# A minibinder for an alphaproteobacterial N-acetyltransferase

This site on an N-acetyltransferase from Alphaproteobacteria posed a problem of mixed chemistry. Aromatic and aliphatic side chains lay among charges and backbone polar groups, so a binder had to cover greasy surface while replacing the hydrogen bonds of the water it displaced.

Target sequence: MIRTPRLILRPARPSDLADVHAMLSDRRAMRYWSRPEHETMQESRDWLAALIANDADDYLIEHQGRIIGKAGMWRIPEVGFLLHPDFQRQGLASEAMEAVIPHLFATHALPELVAEADPRNAASLKLLSRLGFVETRRASRTMQWRDEWCDSVYFALKRDDWQRRGR

Starting 78-residue minibinder: MKYDLSYDATAEEYTFTAEDGTSITVPEDEFFDLMKNGLFVYDAETDTITILTPEESAEQKEKNKAAIEDYKAARQRF

Structure prediction before any mutation:
Amino acid sequence: MIRTPRLILRPARPSDLADVHAMLSDRRAMRYWSRPEHETMQESRDWLAALIANDADDYLIEHQGRIIGKAGMWRIPEVGFLLHPDFQRQGLASEAMEAVIPHLFATHALPELVAEADPRNAASLKLLSRLGFVETRRASRTMQWRDEWCDSVYFALKRDDWQRRGR
Amino acid sequence: MKYDLSYDATAEEYTFTAEDGTSITVPEDEFFDLMKNGLFVYDAETDTITILTPEESAEQKEKNKAAIEDYKAARQRF
Repeated sequence: MIRTPRLILRPARPSDLADVHAMLSDRRAMRYWSRPEHETMQESRDWLAALIANDADDYLIEHQGRIIGKAGMWRIPEVGFLLHPDFQRQGLASEAMEAVIPHLFATHALPELVAEADPRNAASLKLLSRLGFVETRRASRTMQWRDEWCDSVYFALKRDDWQRRGR
Repeated sequence: MKYDLSYDATAEEYTFTAEDGTSITVPEDEFFDLMKNGLFVYDAETDTITILTPEESAEQKEKNKAAIEDYKAARQRF
């Protein structure tokens, strides 16, 4: 469990399903993520079960007793992030990731963390830049989102660079 | 067999309570290990768990492995 001034970052629990579904069924939240919004509770149940079973430090973001996002390492050494649109533009994304990154480096002895974003997702690109991630490559047509082919930008954050920031 | 599930955030413990009132309490880390290994399933609609037979548990463990692989394959972007 990781605590910040406004957030609790913790492992998912079975009782999180309703909040997780509310987030994963929101079209705005899922617009640039890996797949379209969930249409059924069963899709969210399957996703939550897999998250709970995953042993790679991937956390739900709790704010005032509600799950509003996720942050962490969903596949070593790759980090992902999602925040419900109603909670964006409040510094919560930076607050969550600034707490998660040092925990991941301390726990896993990794030389770097990596990330992927849609180049059209300006908010995520700015967040990754603020956290010190550096673009490593771009690729076209890396995933299909409904009938739309999407591009990707890839990033890395080296442990040594993070530590030089005084964290 | 079905149990009511409750969580104590201060103790970081889960309690399974049977219909007859008997209960078992486990630490949160142990609870997740048991679930991952397919020893029970959770029903979010009723907030209950079902403890699985050995045959059901083996099947559930394979389903959990497949779900983890799908989770890792789906790529989760920023």

All structures and changes in binding were computed, not measured. Each step mutated the template, meaning the best design so far, and only improvements were carried forward. Residues belong to the binder unless marked as the target's.

Step 1. E28Y/Y42M/R75I replaced a helix 1 salt bridge to target R13, a strand 4 contact with target P14, and an arginine in the C-terminal tail that paired with target E116. Predicted binding deteriorated. The variant could not be placed reliably, so the blame could not be apportioned.

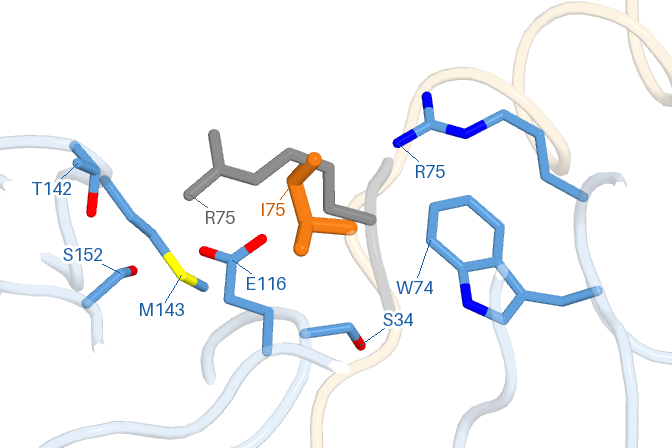
R75I is shown with the old side chain gray, the new one orange, and target residues including E116, T142 and M143 blue. Throughout, dashed lines are the polar contacts of just the one model drawn; some don't hold up in repeat predictions, and the text doesn't count them.

Step 2. A74K/R77A/F78Q altered the tail, where the A74 backbone bonded to target S34, R77 paired with target D118, and F78 sat among target V79, F81, M97, L127 and L128. This form was predicted to grip the target less tightly. No dependable pose emerged, but losing a salt bridge and offering an amide to a hydrophobic pocket were both plausible costs.

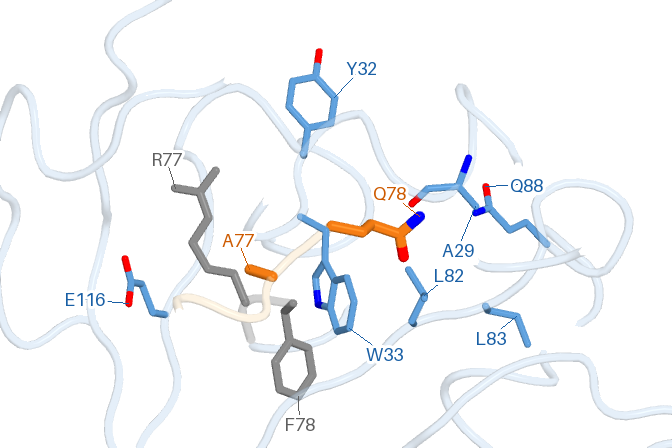
F78Q and R77A are overlaid on the template's pose, with target Y32, W33, L82 and E116.

Step 3. F32I exchanged a helix 1 ring that lay against target A12, R13 and I52. Taken on its own, it appeared to favor binding in the model and entered the template. Isoleucine only grazed target I52 and A53, but L5 and Y14 gained contact with target P14, and K36 bonded to the target A53 backbone. Removing bulk may have let its neighbors settle.

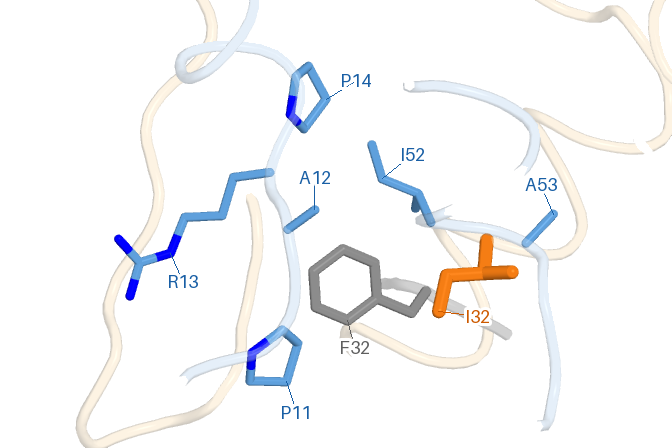
F32I is shown with target A12, R13, I52 and A53.

Step 4. A9Q/K36E/R75I changed a loop alanine brushing target R13, the lysine bonded to target A53, and the arginine paired with target E116. Predicted binding was far worse than the template's, and the pose was uncertain. Glutamate cannot donate lysine's hydrogen bond and might have repelled target D55, though its effect was not isolated.

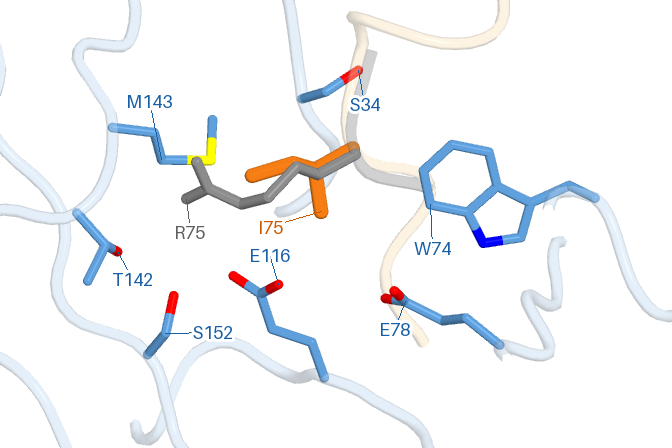
R75I is shown with target S34, E78, E116 and M143.

Step 5. M35F/A67L enlarged a helix 1 residue resting on target I52 and a helix 2 residue just reaching target D46 and A50. The complex was predicted to form about as readily, so the template stood. F35 added target A49 and L67 leaned on target D46, but Y14 and I68 lost packing, perhaps cancelling the gain.

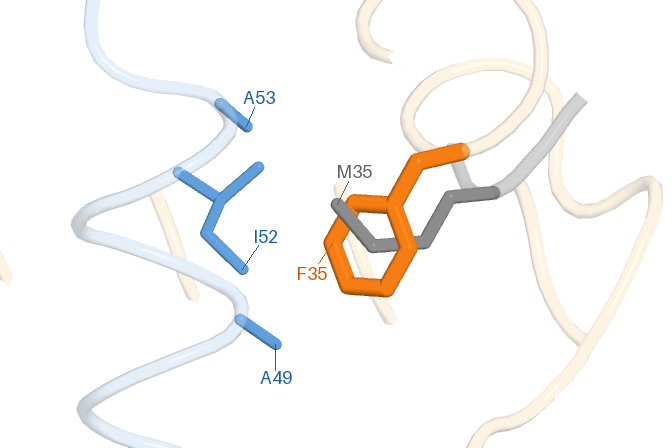
M35F is shown with target A49, I52 and A53.

Step 6. A67Y/K72W/F78Y replaced the same alanine, a helix 2 lysine paired with target D55, and the pocket phenylalanine. Modelled binding deteriorated sharply. Without a trustworthy pose, a hydroxyl buried in the pocket and crowding along helix 2 remained only guesses at the cause.

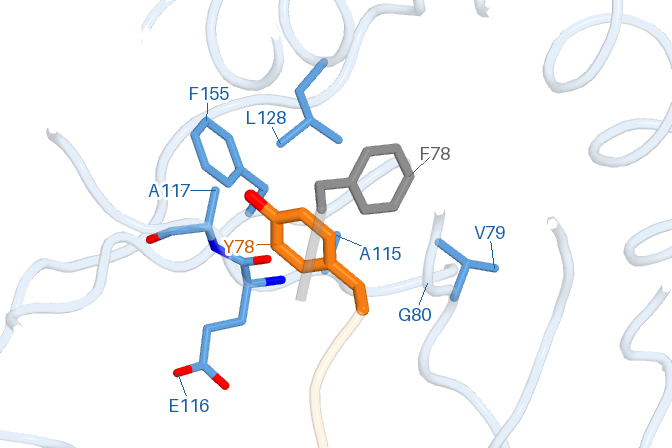
F78Y is overlaid on the template's pose, with target V79, A115, L128 and F155.

Step 7. A74T modified a tail residue skimming target S34, R35 and W74. This form was expected to grip about as tightly and was not kept. Threonine also made only glancing contact, suggesting that its hydroxyl had little to do.

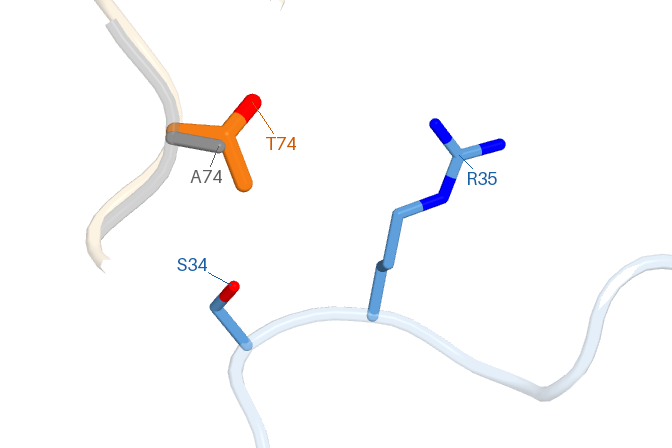
A74T is shown with target S34 and R35.

Step 8. A67L/I68V/K72Q reworked helix 2, where A67 brushed target D46 and A50, I68 lay on target A50 and A53, and K72 paired with target D55. Together they appeared to favor predicted binding, and all three joined the template. L67 pressed against target D46 and A50, and V68 against target A53 and N54. Q72 hydrogen-bonded to target N54 and, through its backbone, to target R75. The helix probably seated better, though no single mutation could be credited.

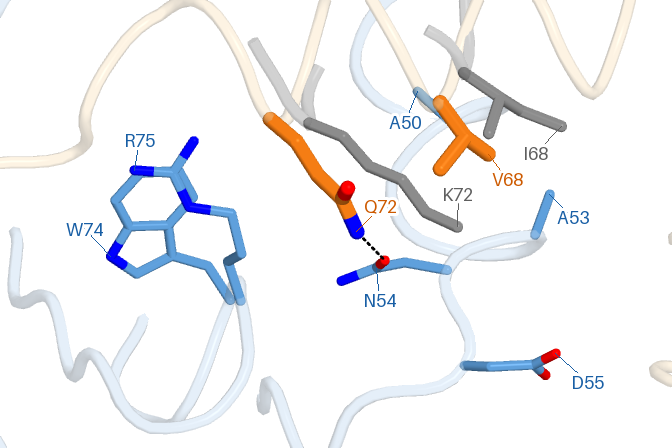
K72Q and I68V are shown with target A53, N54, D55 and R75.

Step 9. R77K swapped the tail arginine that paired with target D118 and bonded to the backbones of target Y32 and D151. Computed binding was on par with the template's, and arginine stayed. Lysine lost the bond to target Y32 but kept the salt bridge and packing, suggesting that a long cation sufficed.

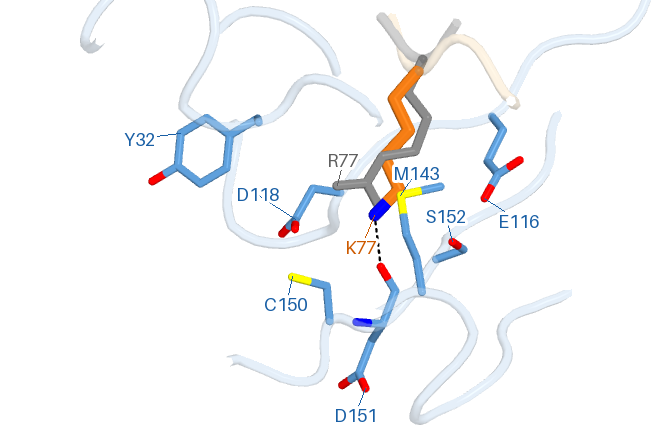
R77K is shown with target Y32, D118 and D151.

Step 10. L67Y/R75T/F78A changed the leucine on target D46 and A50, the arginine paired with target E116, and the pocket ring. The complex was predicted to form far less readily. Y67 added target A49, but T75 lost the salt bridge. A78 retained backbone bonds to target E116 and S124 while packing only against target F81, so the emptied pocket was a likely contributor.

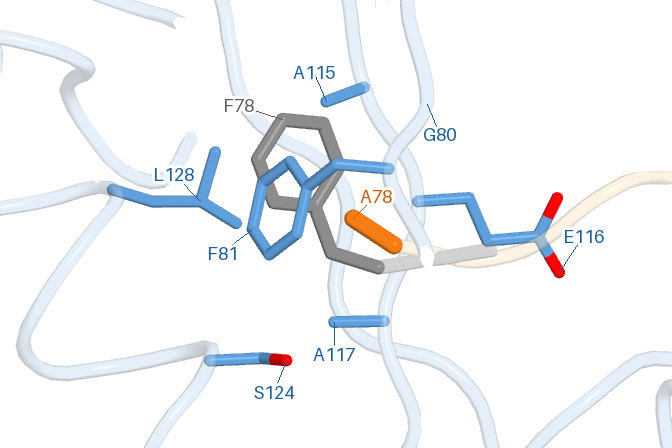
F78A is shown with target F81, A115, S124 and L128.

Step 11. Y7E/Y71F/Q72F replaced three hydrogen-bonding side chains, whose partners were target R13, D58 and N54, respectively. Predicted binding deteriorated. E7, on strand 1, formed a salt bridge with target R13, but the two phenylalanines offered only packing, and F71 no longer reached target N54 or W74. The polar groups on helix 2 seemed to matter.

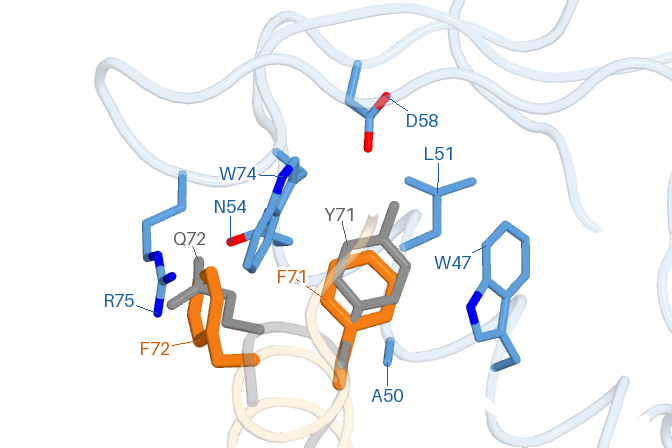
Y71F and Q72F are shown with target W47, N54, D58 and W74.

Step 12. I32V/K36H shortened two helix 1 residues lying on target I52 and A53. This form was predicted to grip much less tightly. V32 scarcely reached target I52, while H36 kept its contact with target A53 and bonded to that residue's backbone. These modest shifts did not explain so large a loss.

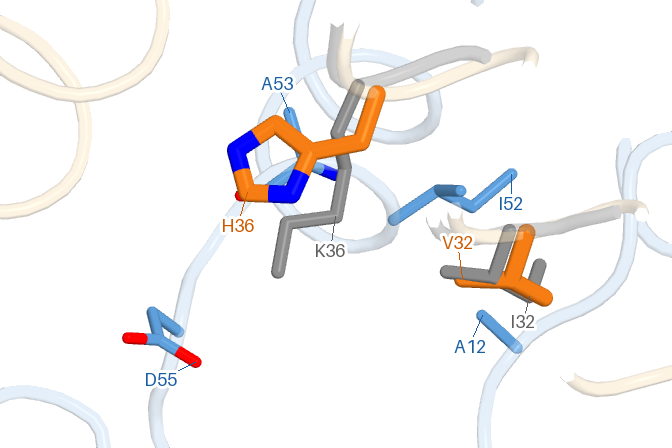
K36H and I32V are shown with target I52, A53 and D55.

Step 13. Y14E replaced a strand 2 tyrosine lightly touching target R13 and P14. Taken on its own, it appeared to disfavor binding in the model. Glutamate found no stable partner, and L67 and A74 lost contacts, hinting that the ring had helped orient the binder.

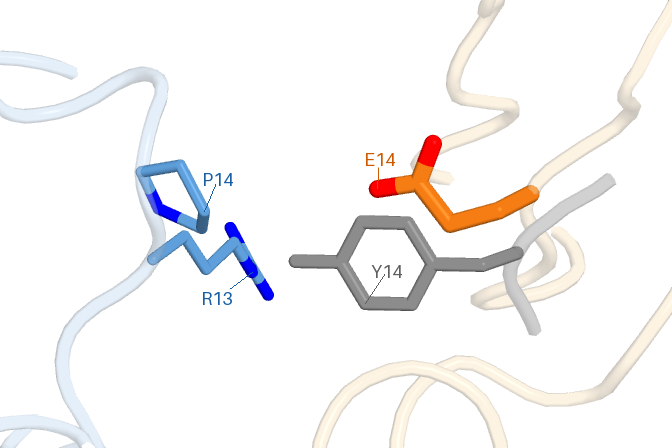
Y14E is shown with target R13 and P14.

Step 14. I32K/M35F changed two helix 1 residues resting on target I52, with M35 also touching target P14. Predicted binding was far better than the template's, and both were adopted. K32 stayed against target I52 without making a salt bridge, while F35 spread across target A49, I52 and A53. A flat ring plausibly suited these aliphatic residues, but M35F had brought no net gain in step 5, so the benefit may have depended on K32 or the remodelled helix 2.

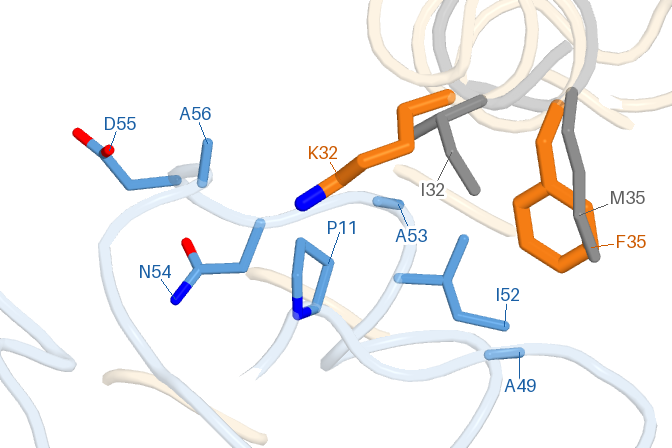
M35F and I32K are shown with target A49, I52, A53 and D55.

Step 15. D4T/E69A/R75N altered two residues without stable target contacts, in strand 1 and helix 2, and the arginine engaging target E116, T142 and M143. The complex was predicted to form about as readily, leaving the template unchanged. N75 traded those contacts for a hydrogen bond to the target's own R75, so the salt bridge seemed dispensable in this setting.

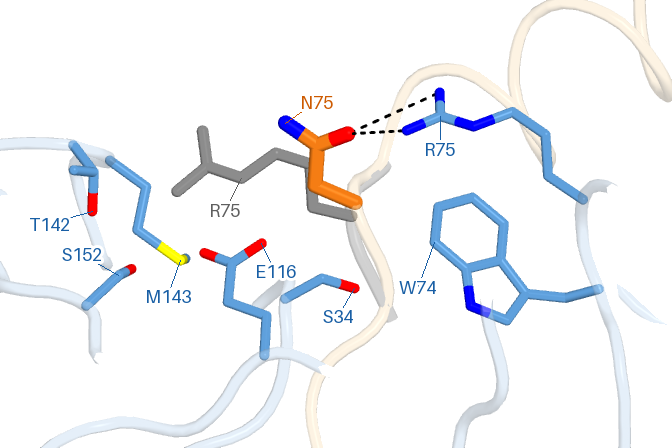
Binder R75N is shown with target W74, R75, E116 and T142.

The best design came from step 14, carried F32K/M35F/A67L/I68V/K72Q, and was predicted to bind far better than the start, with a confidently modelled interface.

Final sequence: MKYDLSYDATAEEYTFTAEDGTSITVPEDEFKDLFKNGLFVYDAETDTITILTPEESAEQKEKNKALVEDYQAARQRF

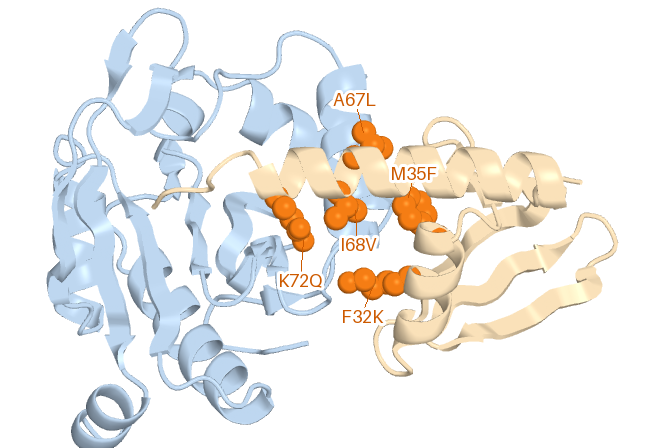
The final complex is shown with the target pale blue, the binder pale orange, and side chains differing from the start as orange spheres.

The predictions favored a tail with phenylalanine at 78 in the hydrophobic pocket and arginine or lysine at 77 beside target D118. Position 75 accepted arginine or asparagine. On helix 2, they favored aliphatic residues at 67 and 68, with Y71 and Q72 hydrogen-bonding to target D58 and N54. On helix 1, they favored K32 together with F35 around target I52, and on strand 2, tyrosine over glutamate at 14. The changes to avoid, although tested only in combinations, were shrinking or adding polarity to F78, placing isoleucine or threonine at 75, stripping the polar groups from 71 and 72, and replacing K36 with glutamate or histidine.